Substitutions in an antibody Fv against a MarR family regulator

The target is a MarR family DNA-binding transcriptional regulator from Brevibacillus.

Target sequence: MKLDDAVGFLINNTGRSMTRFLTSAFSHMDVTTEQWSVLKGLEEEDRLTIKELSKRVGKDQANVTRISDLLERKGYLVRQPNPEDKRSSLVCLTEAGREITEQLIPIDEHVHEVALRGISKEEIAFLKQLLSKIRENVNAE

Starting Fv, numbered sequentially along each chain: VH: QVQLQESGPGLVKPSETLSLTCTVSGFSISSFQWHWVRQAPGKGLEWLGVIRPGGSTTYNTPFTSRLTISVDTSKNQFSLKLSSVTAADTAVYYCARMGTVDKDHWGQGTLVTVSS VL: EIVLTQSPDFQSVTPKEKVTITCRASQSIGDVLHWYQQKPDQSPKLLIKHASESMSGIPSRFSGSGSGTDFTLTINSLEAEDAATYYCQQYLEQAYTFGQGTKLEIK

Structure prediction before any mutation:
């Protein structure tokens, strides 16, 4: 099987190209693409435990903890006591975190618009379905 | 109410350092992004740079070697230093909180003249 | 570097007229564009964020449209107090840049 015929190779290379493009688009903002994932996850649903946030952004808890520590030092999020479980804390956006996220949303949307040029809405929907199925198959192991 | 107020010398000699301070009231400076923008007489707006809550900065490319933006949280102030000034640096300097969800906030501006 | 070019540089306008100001970006910037108003001897004021989102307290006669490279600020039924210089501003790349400005004068 040639590399160009291997779906896994194509997915990984496409992901790396997307990350480089997004990194370039964020170059004047003090937020990495990994940090963006956490900010966007909290923008969609705030006040999450590390475990909940990890599931939402598709990263392991150690990685999300490290990213959250960096964002907290930057003033973009804080940890608050969890009234439902005193052994955990809730990760929350600060007002500054909401502001940087609002600035980054249109930039992220532009990056995706460029990446998806010439691809119909039907093709995009199908692509999302296929990628979701692949993730389900590999995570079942 | 949120207010921003620029302060500093109105006259600076060529080759010296232009130094301005923005005093913020009504808001904690450590929670937001803070900008400097200038406007030469009769000219348009020119963005200089930003400082973020964690202390990181981004500067407009022509100024990266001459510009320093810093924050003093104890005084609720942020500052601009522009080194090696020339007559081309004569402008009204604004401090601002830009890109907010609700609205932006700008100081009144202060004219700095670079002259012998 | 993204360059923003506004048109016109200057326009003398009559009250109640519809006024259109354009901003063209040297490359696609999506909707990563703001519009500012600056009245004489005053600091700038944000009118429109993200190409088309009016800020709180902005009169409904102001609207923004466009995406990609071509953007428009429209004033439907100009008022005398709208005499000002208008700037577009982007923040997609190279930090933040402003257009050169469009000055509107009454009469």
């Amino acid at each position: 099987m040639k590399l160009d015929d291997a779906v896994g190779f194509l997915i990984n290379n496409t992901g790396r190209s997307m990350t480089r493009f997004l990194t370039s688009a964020f170059s004047h903002m003090d937020v990495t693409t990994e940090q963006w994932s956490v900010l966007k996850g909290l923008e969609e649903e705030d006040r999450l435990t590390i475990k909940e946030l990890s599931k939402r952004v598709g990263k392991d808890q150690a990685n999300v903890t490290r990213i959250s520590d960096l964002l907290e030092r930057k003033g973009y999020l804080v940890r608050q006591p969890n009234p439902e479980d005193k052994r955990s804390s809730l990760v929350c956006l600060t007002e500054a975190g909401r502001e940087i996220t609002e600035q980054l949303i249109p930039i992220d949307e532009h990056v995706h618009e460029v990446a998806l040029r010439g691809i119909s809405k039907e093709e995009i929907a199908f692509l999302k379905q296929l990628l979701s199925k692949i993730r389900e198959n590999v995570n079942a192991e | 109410q949120v207010q921003l107020q620029e302060s500093g010398p109105g006259l600076v000699k060529p080759s010296e350092t232009l130094s301005l301070t923005c005093t913020v009231s009504g808001f904690s400076i450590s929670s937001f992004q803070w900008h400097w923008v200038r406007q030469a007489p009769g000219k348009g707006l020119e963005w200089l740079g930003v400082i973020r809550p964690g202390g990181s900065t981004t500067y407009n490319t022509p100024f990266t070697s001459r510009l320093t933006i810093s924050v003093d949280t104890s005084k609720n102030q942020f500052s601009l230093k522009l080194s090696s000034v020339t007559a081309a640096d004569t402008a009204v300097y604004y401090c601002a909180r830009m890109g907010t969800v609700d609205k932006d906030h700008w100081g009144q501006g202060t004219l700095v003249t670079v002259s012998s | 570097e993204i360059v923003l070019t506004q048109s016109p540089d200057f326009q003398s306008v009559t009250p109640k007229e519809k006024v259109t100001i354009t901003c063209r970006a040297s490359q696609s910037i999506g909707d990563v564009l703001h519009w500012y108003q600056q009245k004489p001897d005053q600091s700038p004021k944000l009118l429109i964020k993200h190409a088309s989102e009016s800020m709180s307290g902005i009169p409904s006669r102001f609207s923004g449209s466009g995406s990609g490279t071509d953007f428009t600020l429209t004033i439907n039924s100009l008022e005398a107090e709208d005499a000002a210089t208008y700037y577009c501003q982007q923040y997609l790349e190279q930090a933040y840049t402003f257009g050169q400005g469009t000055k509107l004068e009454i009469k």

All structures and binding outcomes here are computer predictions, not measurements.

1. Q: The starting Fv is the first template, the best design so far against which a mutant is judged. Its light-chain G30, in CDR-L1, hydrogen-bonds through its backbone to target H110. What does G30L do?

A: It is predicted to be deleterious, and G30 stays. The mutant cannot be placed reliably on the target, so its contacts are unknown. Leucine may crowd the site or disturb a backbone shape that glycine allows.

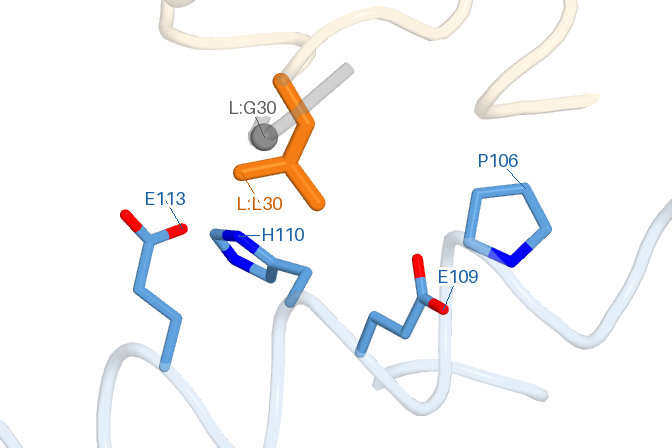
Light-chain G30L, with the old residue gray, the new side chain orange, and target P106, E109, H110 and E113 blue. Throughout, dashed lines are the polar contacts of just the one model drawn; the text follows the consensus of the predictions, so the two can differ.

2. Q: Heavy-chain S56, in CDR-H2, rests against target D30 and hydrogen-bonds to it. How does S56R fare?

A: This mutant underperforms in silico and is set aside. No dependable structure emerges to show why. Arginine complements aspartate in charge, but its length may be awkward in this template.

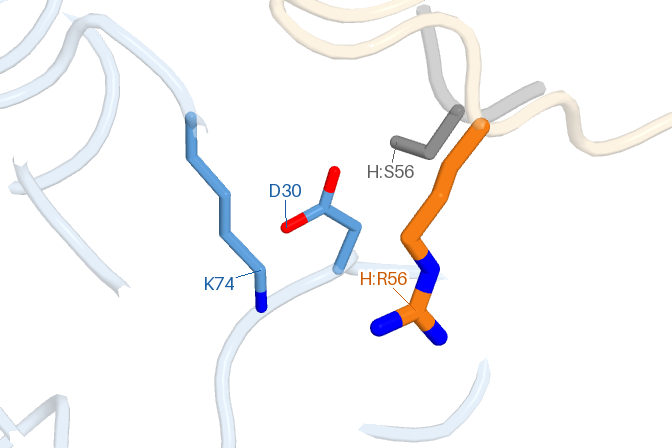
Heavy-chain S56R, overlaid on the template's pose, with target D30 and K74.

3. Q: Heavy-chain P53, in CDR-H2, lies against target Y76, while light-chain E93, in CDR-L3, grazes target H28. What happens with P53S and E93Q together?

A: Predicted binding is reduced, and neither is kept. The new arrangement is uncertain. Losing the fit of proline against an aromatic ring is a plausible cost, but the effects of the two substitutions cannot be separated.

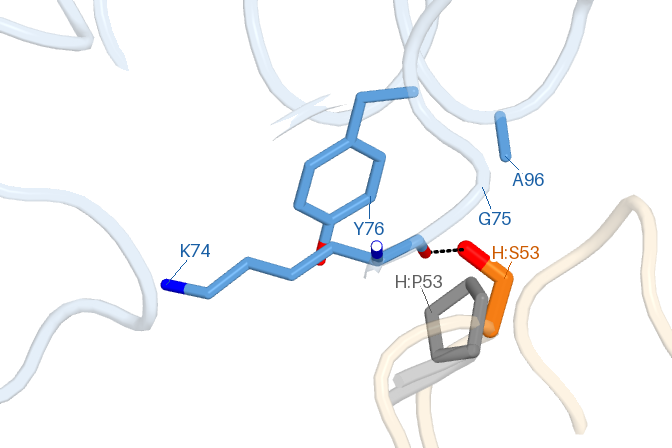
Heavy-chain P53S beside target K74, G75, Y76 and A96.

4. Q: Heavy-chain S31, in CDR-H1, only just reaches target A96. What follows from S31F?

A: The substitution is predicted to be damaging, so serine remains. The modelled complex is too uncertain to read, though there may be too little room here for a phenyl ring.

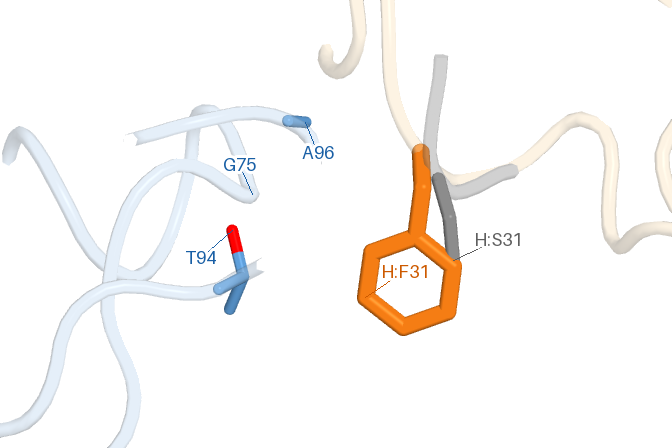
Heavy-chain S31F, overlaid on the template's pose, with target G75, T94 and A96.

5. Q: Light-chain Q94, in CDR-L3, has no consistent contact with the target. Does Q94L change anything?

A: Predicted binding is improved, and this mutant becomes the template. L94 settles against target H28, probably because a nonpolar side chain covers the histidine ring better than a flexible amide does. Elsewhere, heavy-chain P53 meets target K74, and the backbone of heavy-chain M98 hydrogen-bonds to target Q103. In exchange, heavy-chain Q33 loses its bond to Q103, and heavy-chain T100 its packing against target E99.

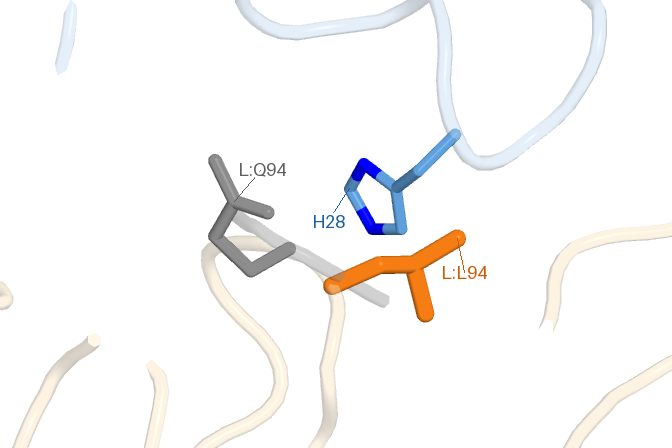
Light-chain Q94L next to target H28.

6. Q: Heavy-chain S30, in CDR-H1, brushes target K74, and light-chain K49, in the framework, forms a salt bridge with target E102. What is the effect of S30D with K49N?

A: The pair is predicted to be strongly deleterious and is dropped. No trustworthy binding geometry results. Aspartate might suit the nearby lysine, whereas asparagine cannot keep the salt bridge, but this mutant alone cannot assign the loss to either.

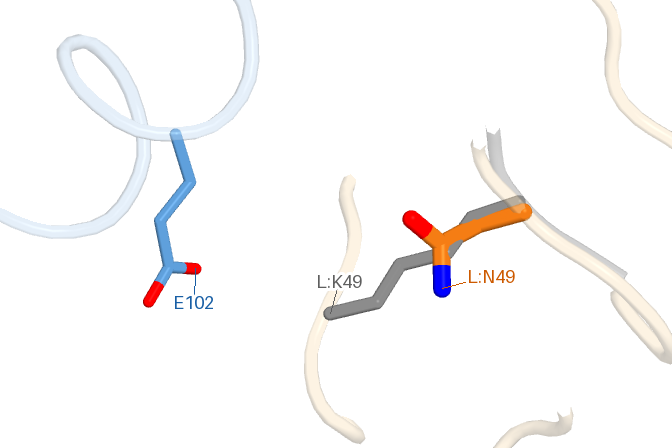
Light-chain K49N with target E102.

7. Q: What if light-chain K49, the salt-bridge partner of target E102, receives K49N on its own?

A: Again predicted binding is sharply reduced, with no clear placement on the target, and K49 is retained. K49N is therefore enough to cause a large loss, most likely by removing a positive charge beside an acidic helix. A framework residue can matter as much as one in a CDR.

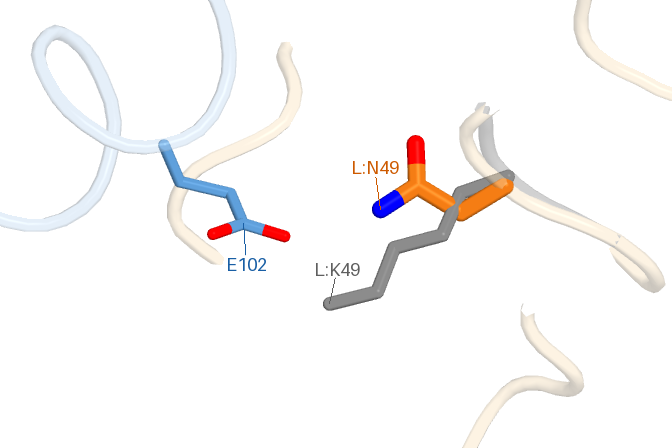
Light-chain K49N, overlaid on the template's pose, with target E102.

8. Q: Heavy-chain F27, in CDR-H1, sits against target E95. How does F27K compare?

A: It underperforms by a wide margin in silico, leaving the template as it is. Although lysine could in principle pair with glutamate, the prediction settles on no reliable complex. The ring may provide packing, or support for the loop, that a flexible charged chain cannot.

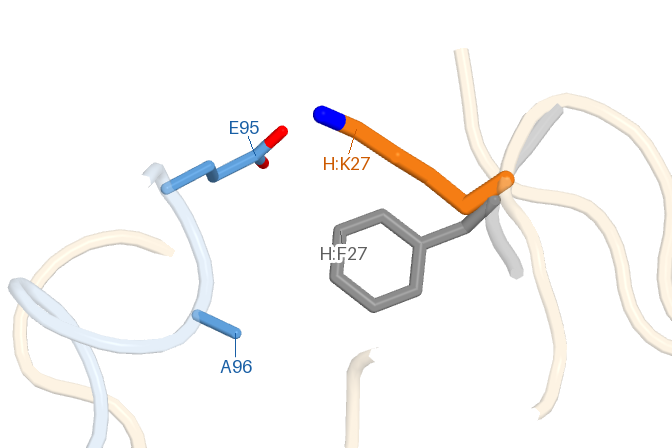
Heavy-chain F27K, overlaid on the template's pose, with target E95 and A96.

9. Q: Light-chain D31, in CDR-L1, lies close to target E109, which is also negative. What does D31K bring?

A: It is predicted to be highly advantageous and joins the template. K31 makes no lasting target contact, so the gain probably comes from relieving repulsion, with no new salt bridge needed. Contacts also appear between heavy-chain S31 and target G75, and light-chain K49 now nestles against target E102.

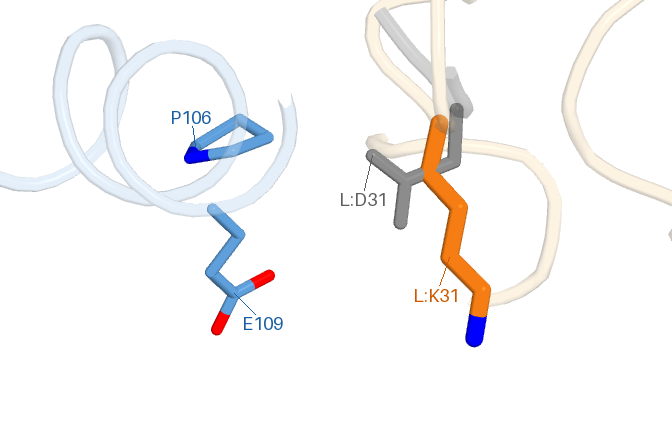
Light-chain D31K near target P106 and E109.

10. Q: Heavy-chain G99, in CDR-H3, makes glancing contact with target E99 and Q103. What is the result of G99R?

A: Predicted binding is greatly reduced, and glycine stays. Yet the arginine lies along target E95 and E99 and forms salt bridges with both. The cost may arise elsewhere: heavy-chain D102 ends up near the like-charged target E95, heavy-chain M98 loses its backbone bond to target Q103, and heavy-chain S31 leaves target G75. New salt bridges apparently do not repay this rearrangement.

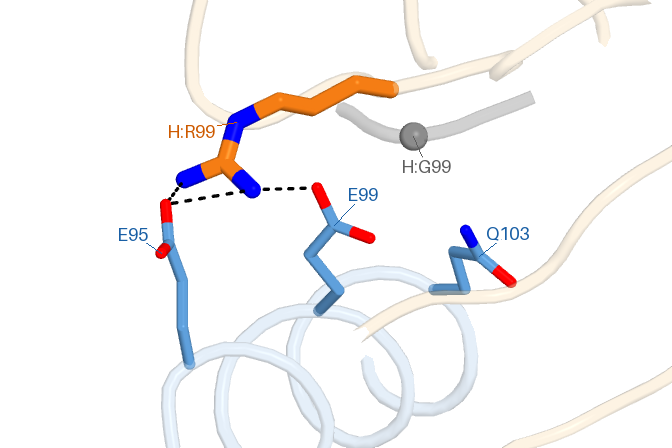
Heavy-chain G99R among target E95, E99 and Q103.

11. Q: Heavy-chain V101, in CDR-H3, presses against target E102, and light-chain S28, in CDR-L1, skims target H110. How do V101D and S28Q perform together?

A: The combination is predicted to be damaging and is not carried forward. D101 sits near the negative target E95, while Q28 has only faint contact with target H110 and R117. Repulsion at D101 seems the likelier cause, though neither substitution is tested alone.

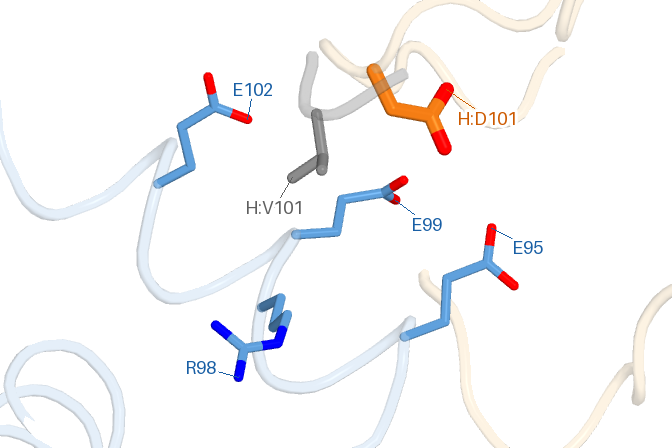
Heavy-chain V101D with target E95, R98, E99 and E102.

12. Q: In the current template, heavy-chain S56 has only marginal contact with target D30. What does S56R do in this setting?

A: This time it is predicted to be neutral, and the template keeps serine. R56 lies against D30 and forms a salt bridge, whose value may be offset by the cost of immobilizing and desolvating arginine. The contrast with mutant 2 could reflect that serine here has no hydrogen bond to give up.

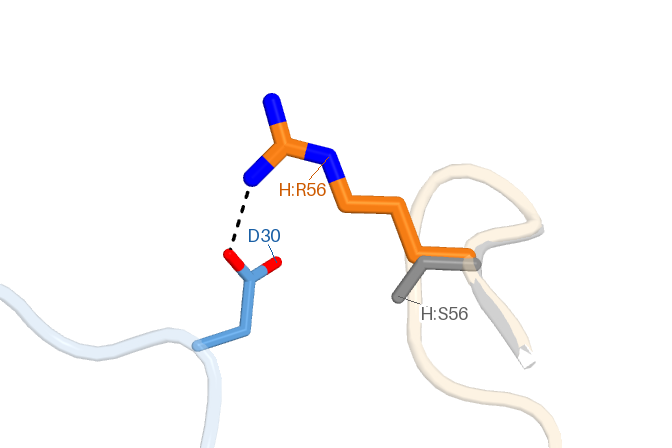
Heavy-chain S56R beside target D30.

13. Q: Heavy-chain R52, in CDR-H2, hydrogen-bonds to the backbone of target H28, and the backbone of heavy-chain M98, in CDR-H3, bonds to target Q103. What comes of R52F with M98P?

A: The mutant outperforms the template in silico and replaces it. Both old bonds go, but F52 rests on target M29 and D30, while P98 lightly touches target E99. Heavy-chain T100 and V101 gain backbone hydrogen bonds to E99, and light-chain Y96 bonds to Q103. Packing is lost between heavy-chain F32 and E99, and between light-chain K49 and target E102. The ring may fit the surface better and proline may steady CDR-H3, but the credit belongs to the pair.

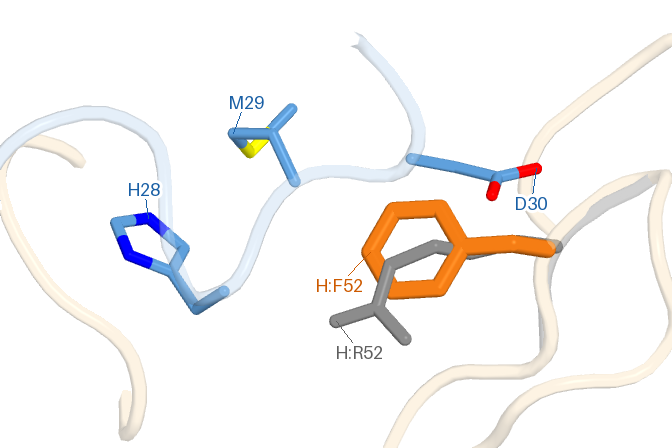
Heavy-chain R52F with target H28, M29 and D30.

14. Q: Light-chain Y91, in CDR-L3, leans on target Q103. What happens when Y91F removes its hydroxyl?

A: The substitution is predicted to be beneficial and is adopted. F91 contacts target P106 and I107, a nonpolar patch that plausibly prefers a plain phenyl ring. In the heavy chain, F32 regains target E99, F52 reaches target I100, and G54 forms a backbone-to-backbone hydrogen bond with target K74. Heavy-chain S31, P53 and V101 give up packing against target G75, K74 and E99, respectively.

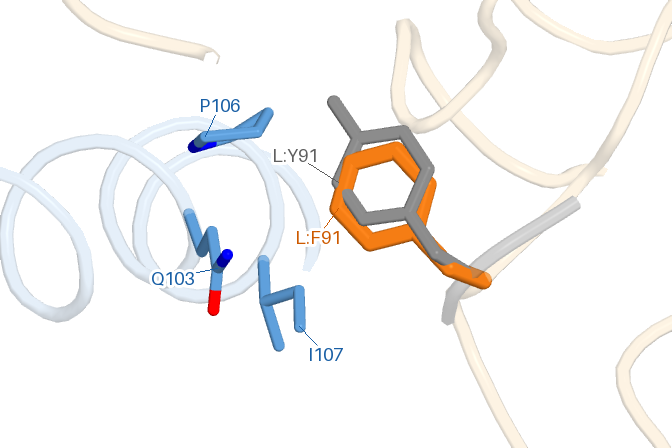
Light-chain Y91F alongside target Q103, P106 and I107.

15. Q: Heavy-chain V101 now lies against target R98 and E102, with a backbone hydrogen bond to target E99. How does V101Y fare?

A: Predicted binding is essentially unchanged, and valine stays. Tyrosine makes the same contacts, suggesting that its extra bulk adds little. Heavy-chain P98 gains packing against E99, but heavy-chain D102 also approaches that glutamate, and the two effects may cancel.

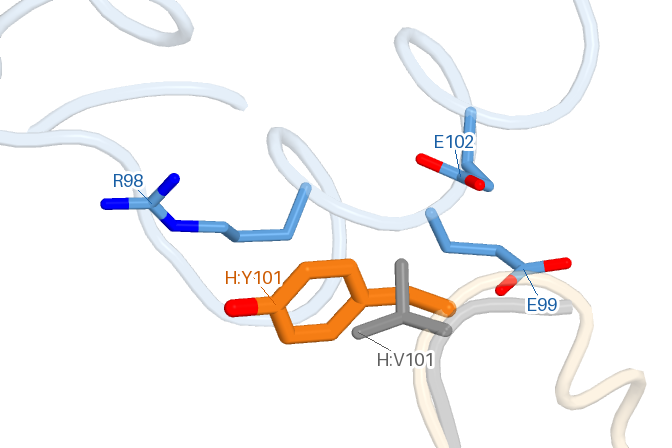
Heavy-chain V101Y with target R98, E99 and E102.

16. Q: Heavy-chain F27 still rests against target E95. What is the effect of F27H?

A: It is predicted to be tolerated, with no clear gain, so the template keeps F27. Histidine hydrogen-bonds to E95. Taken with F27K on an earlier template, this suggests that the position favors a flat ring, whether polar or not.

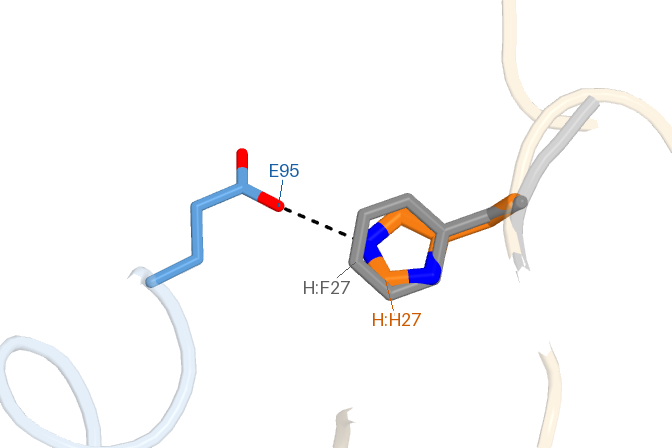
Heavy-chain F27H next to target E95.

The best design overall is mutant 14, which carries light-chain D31K, Y91F and Q94L with heavy-chain R52F and M98P. Its predicted binding is greatly improved over the start, and its interface is modelled with confidence.

Final Fv: VH: QVQLQESGPGLVKPSETLSLTCTVSGFSISSFQWHWVRQAPGKGLEWLGVIFPGGSTTYNTPFTSRLTISVDTSKNQFSLKLSSVTAADTAVYYCARPGTVDKDHWGQGTLVTVSS VL: EIVLTQSPDFQSVTPKEKVTITCRASQSIGKVLHWYQQKPDQSPKLLIKHASESMSGIPSRFSGSGSGTDFTLTINSLEAEDAATYYCQQFLELAYTFGQGTKLEIK

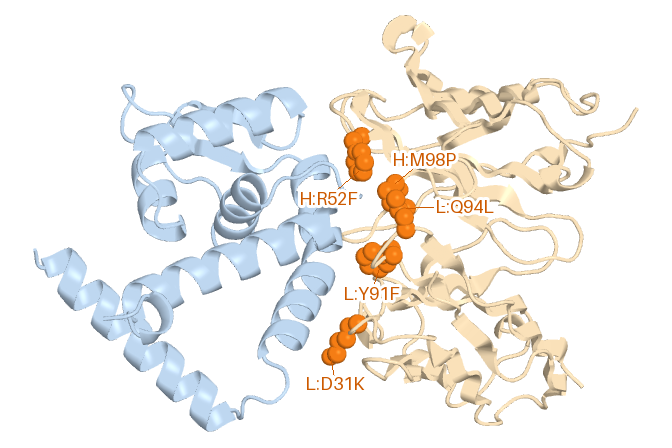
The final complex, with the target pale blue, the binder pale orange, and side chains that differ from the start as orange spheres.

For this target, the predictions favor a binder that respects the acidic surface running from target E95 to E109. Light-chain K49 pairs with target E102 and heavy-chain R97 with target E95, while light-chain position 31 does far better as lysine than as aspartate. Rings at heavy-chain F27 and F32 cover the area around E95, and histidine is acceptable at 27. Heavy-chain T100 and V101 hold target E99 through backbone hydrogen bonds, with valine or tyrosine serving at 101.

They also favor nonpolar side chains at two patches: light-chain V32 and F91 on target P106 and I107, and light-chain L94 and heavy-chain F52 on the target loop from H28 to D30, although F52 is tested only together with heavy-chain P98. Hydrogen bonds surround these patches, from heavy-chain T58 and light-chain L92 and Y96 to target H28, from heavy-chain S56 to target D30, and from heavy-chain Q33 to target Q103.

The predictions disfavor acidic side chains near the target's glutamates, loss of the charge at light-chain 49, and lysine at heavy-chain 27. They also disfavor the bulky replacements tried at light-chain G30 and heavy-chain S31 and G99. An added salt bridge is not enough by itself, since arginine forms them at heavy-chain 56 and 99 without improving predicted binding.